A minibinder against a RidA family protein

An arginine stands in a loop of the target, a RidA family protein from Actinomycetes, just ahead of a strand whose edge is open for hydrogen bonding. Beside that strand runs a helix bearing leucine, valine and alanine. Together they form the site for a 68-residue minibinder.

Target sequence: MALSLDNLEAVLGEAGMSLAHLVRLNVCTTDVDLLLPHYGVPAARLAAAGVAPATTMLGVTRLAIPGRLVELEGTAAA

Starting binder: MIKLDKNSRMILKIRLLQSFPDDDDPDADIVVRLEYDGKDPEDKKIVKEIKRNIVKGMKKRGVNITMA

Predicted starting complex, target first:
């Protein structure tokens, strides 16, 4: 999760944006119990940026691509 | 600093897929879709530069990236 936000932030930065521009964050995972302990770091970073995107986290039976644990989708607008 | 027509909206939709929530060596795939609704021809050059910068910057980080 921490690395995923780093990559998300890097993409936003190349477009002249930051985490403050996030309006939505969707998290789908095949193992909520494995993922949840790692979510505290992303939540703290969003709070520090002063942004509260609409956020959904769901446990799913499987992701479309085999072998993946998490699929994160961020939407940012400027 | 990149500057677009202020009456226009740029939206980035960023999808990341990972095998592990905290990675040592990321197996992440990133797909980015940039949507821009402006009609100013000058902004087409800026948007193209933004897309190029995204690809270049993420490749330097060692991450698989696709512009959708």
């Amino acid at each position: 999760m921490a690395l995923s936000l780093d990559n998300l932030e890097a993409v936003l930065g190349e477009a002249g944006m930051s985490l403050a521009h996030l309006v939505r964050l969707n998290v789908c995972t095949t193992d909520v119990d494995l993922l949840l302990p790692h979510y505290g770091v992303p939540a703290a970073r969003l709070a520090a940026a002063g942004v509260a995107p609409a956020t959904t986290m769901l446990g799913v039976t499987r992701l479309a691509i085999p072998g993946r644990l998490v699929e994160l989708e961020g939407t940012a607008a400027a | 600093m990149i500057k677009l027509d202020k009456n226009s909206r740029m939206i980035l939709k960023i999808r990341l897929l990972q095998s592990f929530p905290d990675d040592d060596d990321p197996d992440a795939d990133i797909v980015v879709r940039l949507e821009y609704d402006g009609k100013d021809p000058e902004d087409k050059k800026i948007v193209k530069e933004i897309k190029r910068n995204i690809v270049k910057g993420m490749k330097k980080r060692g991450v698989n990236i696709t512009m959708a």

All structures and outcomes here are computational estimates, and none has been measured.

The binder's first strand pairs with the target's through the backbones of binder M10, L12, I14, L16 and Q18. Its second strand and its helix cover target N7, A10, V11, E14 and A15, while binder D29 forms a salt bridge with the loop arginine, R68. Each mutant is compared with the parent sequence, the best design up to that point.

Mutant 1. The substitution is D to A at position 27, and the predicted effect is neutral. This binder loop residue hydrogen-bonds to target R68 through its backbone, which alanine does equally well. The carboxylate appears dispensable, and the parent sequence stays.

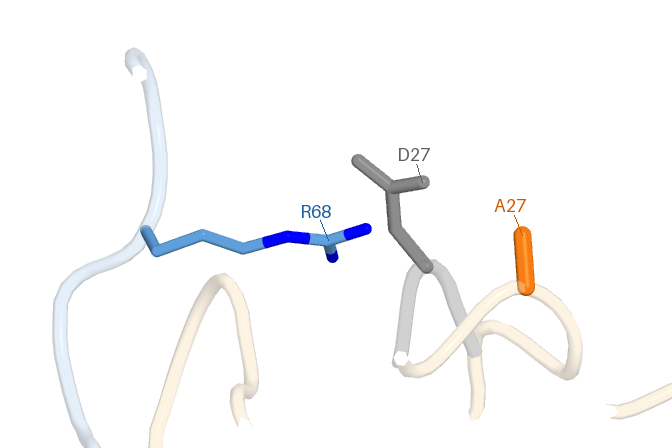
D to A at position 27 near target R68, with the old side chain gray, the new one orange and target residues blue. Throughout, dashed lines are the polar contacts of just the one model drawn; a bond that most other predictions lack is treated as absent in the text.

Mutant 2. Changing I to Q at position 54 is predicted to destabilize the complex severely. The isoleucine, on the binder helix, lies against target E14, and with glutamine no reliable binding arrangement emerges. A polar amide probably suits this closely packed meeting of helices poorly. The substitution is dropped.

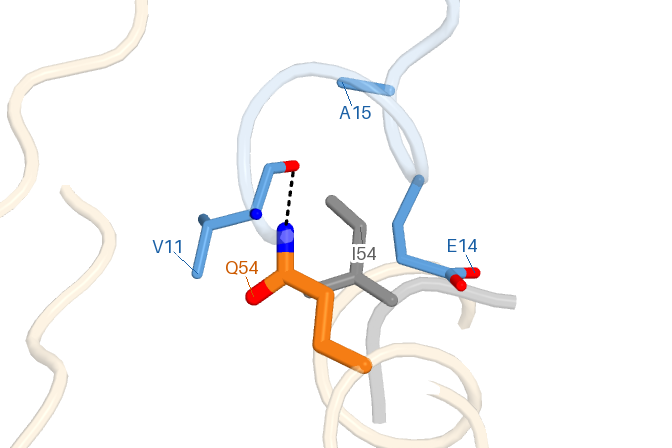
I to Q at position 54, with target V11, E14 and A15.

Mutant 3. For L to I at position 16, the predicted effect is positive. Isoleucine preserves this strand residue's backbone pairing with target L72 and its packing against N7, L8 and L72, and adds S4, while binder R9 loses target A78. Its branching near the backbone may suit both the strand and the available space. This becomes the parent sequence.

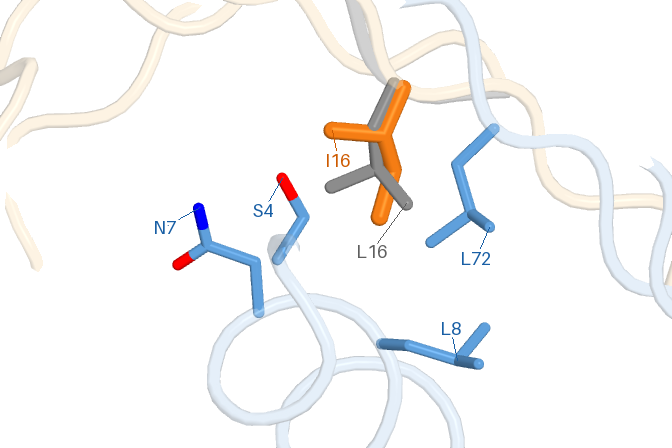
L to I at position 16, with target S4, N7, L8 and L72.

Mutant 4. With D to E at position 25, predicted stability is essentially unchanged. The aspartate, in a binder loop, has no lasting contact, and the longer glutamate only grazes target L3. Binder R15 loses some packing on target E71 without evident cost. Aspartate is retained.

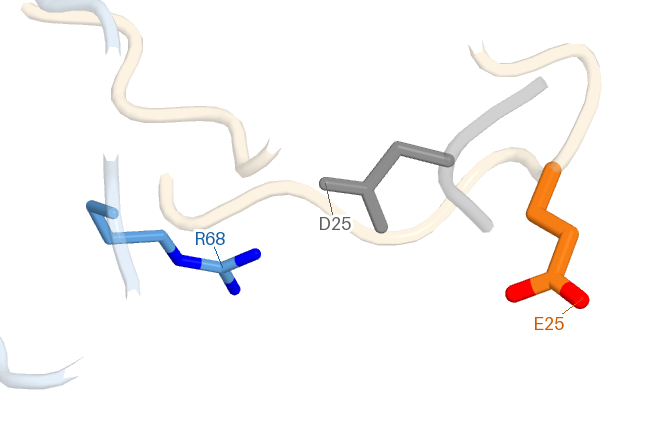
D to E at position 25, with target R68.

Mutant 5. The charge reversal K to E at position 13 has a neutral predicted effect. Both side chains merely brush target G74 and T75, which offer no charged partner. Binder D29 gains target I65, and binder S19 loses its hydrogen bond to the target G67 backbone. The parent sequence stands.

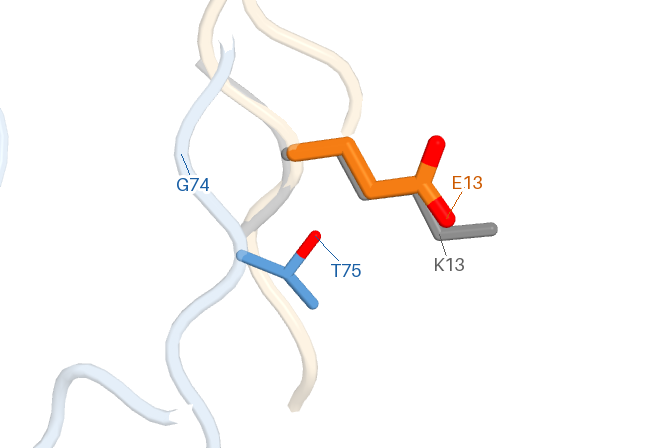
K to E at position 13, with target G74 and T75.

Mutant 6. Three substitutions, D to L at position 25, G to N at position 57 and R to E at position 61, together leave predicted stability about level. Binder L25 now rests on target L3, and binder N57 packs against target E14 and hydrogen-bonds to it. Binder E61, however, gives up the arginine's hydrogen bond to target N7 and its packing on A10. Gains may offset losses, but the effects cannot be separated, and none of the three is kept.

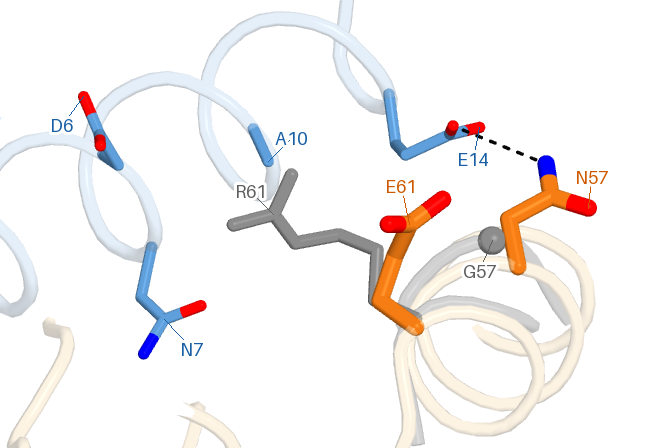
R to E at position 61 and G to N at position 57, with target D6, N7, A10 and E14.

Mutant 7. Replacing S with A at position 8 makes no appreciable predicted difference. Either residue only skims target A78 from a binder loop, so the hydroxyl seems to contribute little. Serine remains.

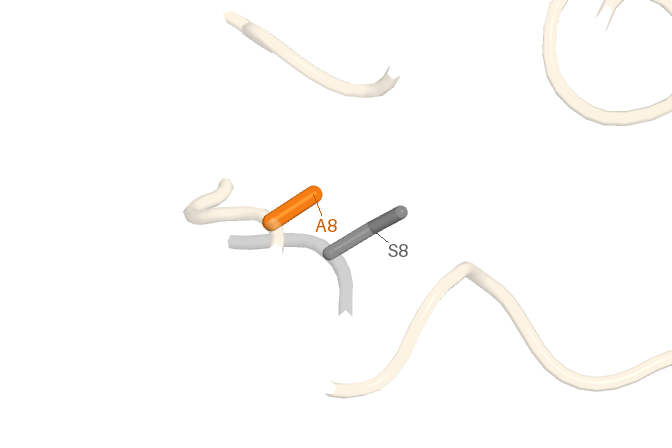
S to A at position 8, with no target residue close enough to be drawn.

Mutant 8. For D to W at position 27, the predicted effect is again neutral. Tryptophan loses the backbone hydrogen bond to target R68 and hardly meets that residue, while binder Q18 gains a hydrogen bond to target N7 and binder S19 loses one to G67. The large ring finds no real packing surface and is not adopted.

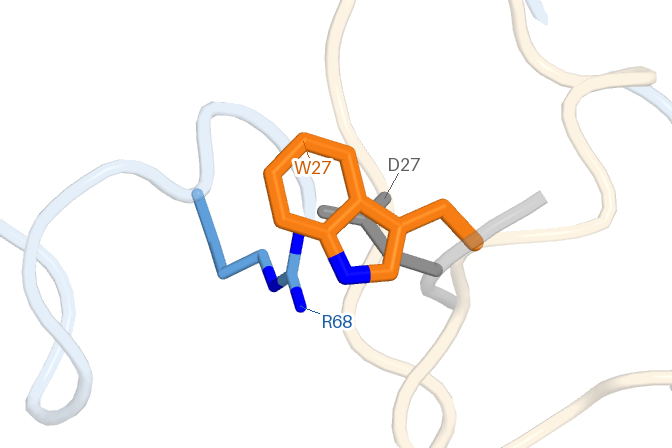
D to W at position 27, with target R68.

Mutant 9. The combination of R to K at position 15, P to L at position 21 and K to R at position 45 is predicted to stabilize the complex. Binder K15 preserves the salt bridge with target E71 and shifts its packing to E73. Binder L21 lies against target H38, whereas the proline has no persistent contact in the parent sequence. Position 45 stays clear of the target, and binder Q18 and D23 gain contacts with target A2 and M1, respectively. The added nonpolar surface of leucine is a plausible contributor, but no mutant isolates it. All three enter the parent sequence.

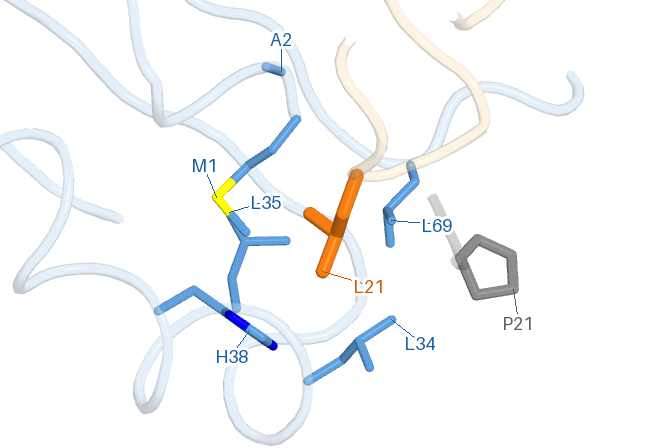
P to L at position 21, with the old binder laid onto the new pose and target M1, A2, L34, L35, H38 and L69 drawn.

Mutant 10. Together, L to Y at position 12, I to V at position 16 and I to G at position 54 have a strongly negative predicted effect. In the parent sequence these residues cover target M17, N7 and L8, and E14, respectively; the mutant yields no dependable model of the complex. Tyrosine adds bulk, valine shortens a packing side chain, and glycine removes one while loosening a helix. Any of these could be responsible, and all are discarded.

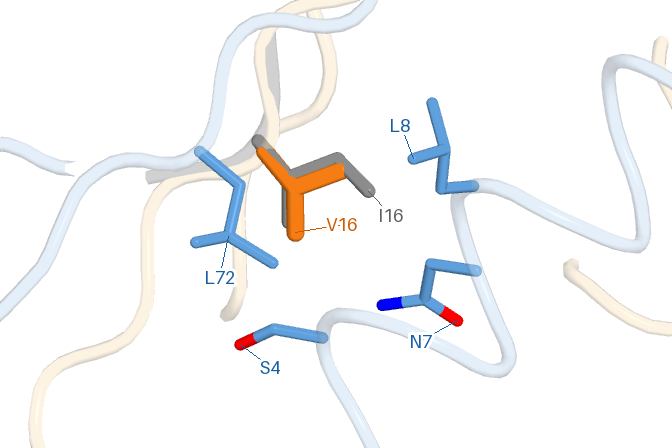
I to V at position 16, with target S4, N7, L8 and L72.

Mutant 11. The reversion I to L at position 16 is predicted to destabilize the complex. Leucine maintains the backbone pairing and packs on target L72, but loses N7 and L8. Binder Q18 and D23 also let go of the target's first residues. As in mutant 3, shape seems to decide between two equally sized side chains, and isoleucine stays.

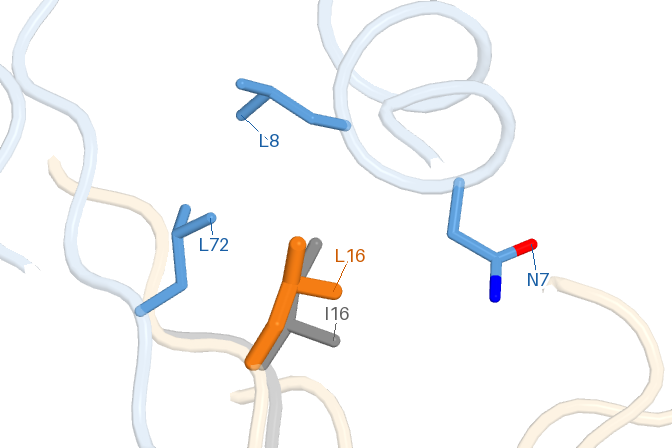
I to L at position 16, with target N7, L8 and L72.

Mutant 12. With F in place of D at position 27, the predicted effect is negligible. The backbone hydrogen bond to target R68 survives, although binder L17 no longer packs on that arginine. Acidic, small and aromatic residues thus fare alike here, and the parent sequence is unchanged.

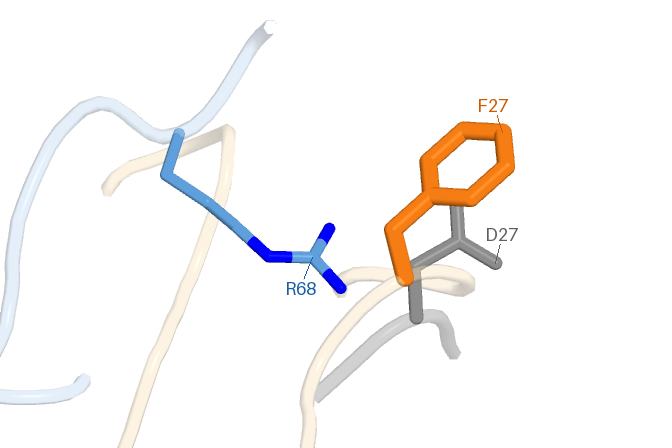
D to F at position 27, with target R68.

Mutant 13. The predicted effect of R to Q at position 61 is negative. Arginine reaches from the binder helix to hydrogen-bond with target N7 and lie over A10, whereas the shorter glutamine only grazes A10 and E14. Reach probably matters, and the arginine is kept. Its loss is tolerated in mutant 6, perhaps because the accompanying substitutions compensate.

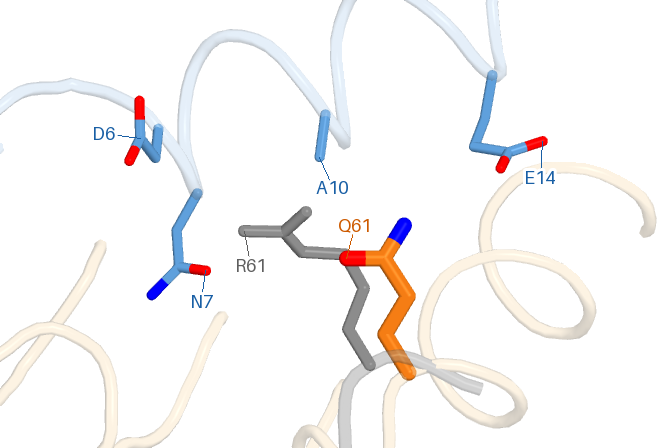
R to Q at position 61, with target D6, N7, A10 and E14.

Mutant 14. Changing G to H at position 57 neither stabilizes nor destabilizes the predicted complex appreciably. Glycine scarcely meets target E14, while histidine hydrogen-bonds to it and packs on both A10 and E14. These added contacts do not explain the flat outcome, though exposed hydrogen bonds often gain little over those with water. Glycine stays.

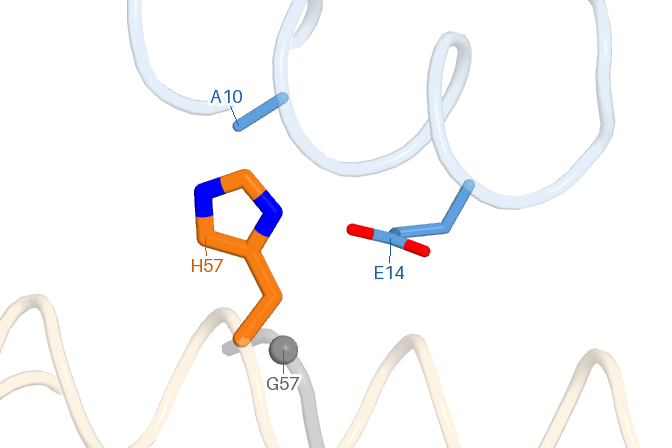
G to H at position 57, with target A10 and E14.

Mutant 15. For R to L at position 9, predicted stability holds about steady. The arginine brushes target A78, and leucine brushes A77 and A78. This binder loop seems too peripheral to bury a hydrophobic side chain, and the substitution is not kept.

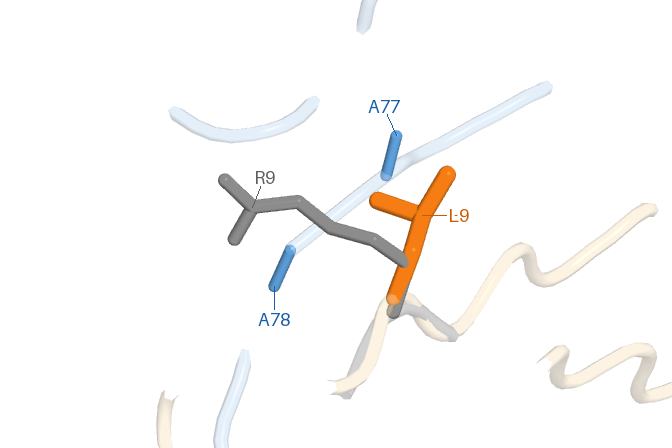
R to L at position 9, with target A77 and A78.

Mutant 16. The substitution A to Q at position 28 is predicted to stabilize the complex. Alanine makes no lasting contact from this binder loop, but glutamine hydrogen-bonds to target N7, probably helped by its length and an amide that can both donate and accept. Binder Q18 gains a hydrogen bond to the target A2 backbone, and binder I54 gains target V11, while binder D23 and D27 lose hydrogen bonds. The mutant becomes the parent sequence.

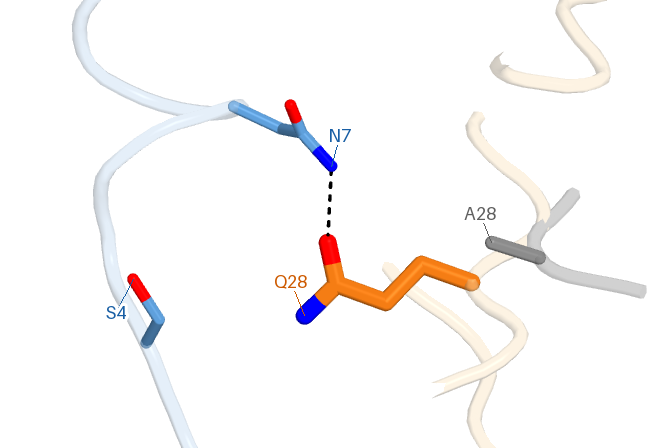
A to Q at position 28, with target S4 and N7.

Mutant 17. Shortening Q to A at position 18 has a negative predicted effect. Strand pairing with target L69 and V70 persists, but the hydrogen bond to the target A2 backbone disappears. New contacts from binder I16, L21 and Q28 apparently fail to replace the amide, so glutamine is retained.

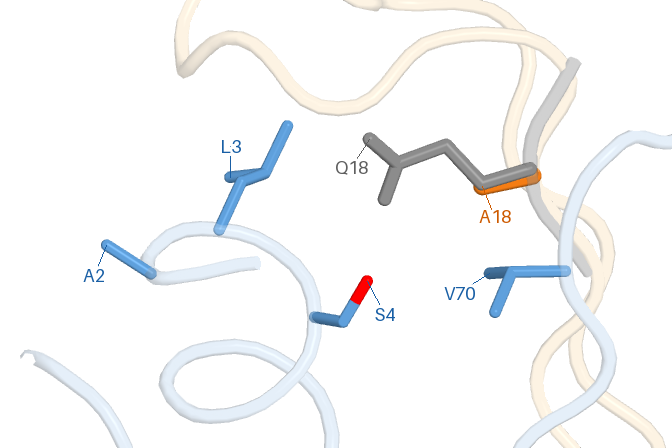
Q to A at position 18, with target A2, L3, S4 and V70.

Mutant 18. Exchanging M for L at position 10 is predicted to destabilize the complex. Leucine keeps the backbone pairing with target A78 but loses the packing on target M17, which the longer, more flexible methionine may reach more easily. The salt bridge from binder K15 to target E71 also goes, despite new contacts elsewhere. Methionine stays.

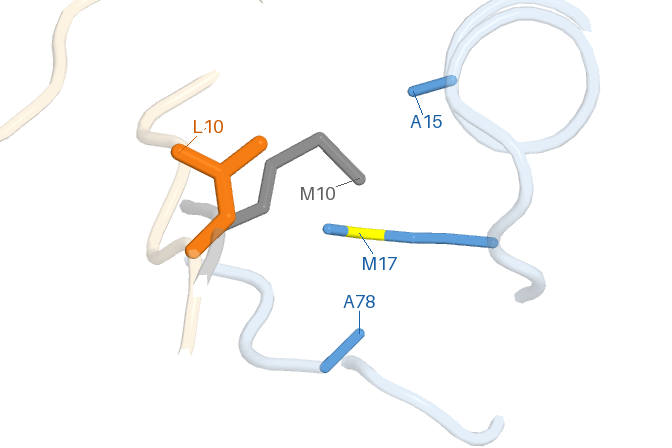
M to L at position 10, with target A15, M17 and A78.

Mutant 19. Combining L to V at position 12, L to F at position 17 and M to E at position 58 is predicted to destabilize the complex greatly. Binder V12 trades target A15 for target L12 and M17, and binder F17 adds target I65 to R68 and E71. Binder E58 keeps target V11 but loses A10, and binder Q18 loses its hydrogen bond to A2. A carboxylate against nonpolar V11 may be costly, although no single substitution can be blamed. All three are rejected.

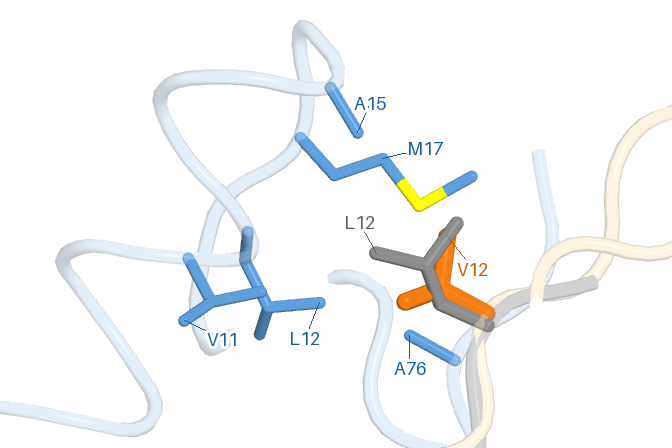
L to V at position 12, with target V11, L12, A15, M17 and A76.

The best design overall is mutant 16, which carries K15, I16, L21, Q28 and R45. Its interface is modelled with confidence, and the predicted effect relative to the starting binder is strongly positive.

Final binder: MIKLDKNSRMILKIKILQSFLDDDDPDQDIVVRLEYDGKDPEDKRIVKEIKRNIVKGMKKRGVNITMA

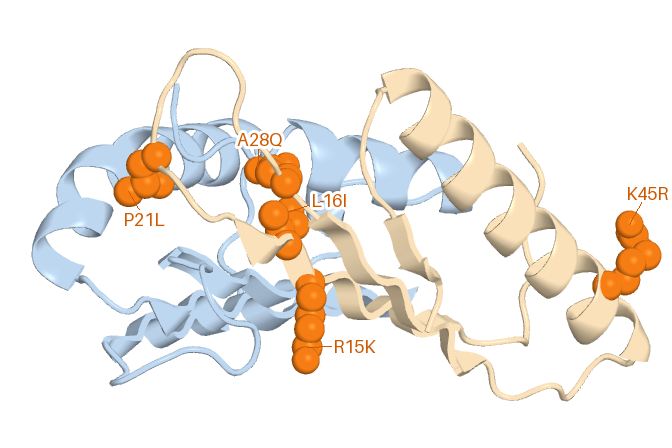
The whole final complex, with the target pale blue, the binder pale orange and side chains that differ from the start as orange spheres.

For this target, the predictions favor a strand that pairs with target L69 to A78 through binder positions 10, 12, 14, 16 and 18. Methionine is preferred to leucine at 10, beside target M17, and isoleucine to leucine at 16, against target L8 and L72. Binder L12, I14, V32, I50, I54 and M58 complete a nonpolar cover over the target helix, and L21 sits among target L34, L35, H38 and L69, though their individual worth is mostly untested.

Around this core, the predictions favor long polar side chains: binder Q18 toward the target A2 backbone, and Q28 and R61 toward target N7. Binder K15 and D29 supply complementary charges for target E71 and R68. The substitutions tried at binder positions 8, 9, 13, 25, 27 and 57 offer no predicted gain. The changes to avoid are glutamine at 54 or 61, alanine at 18, leucine at 10 or 16, and several simultaneous changes to the size or polarity of the nonpolar core.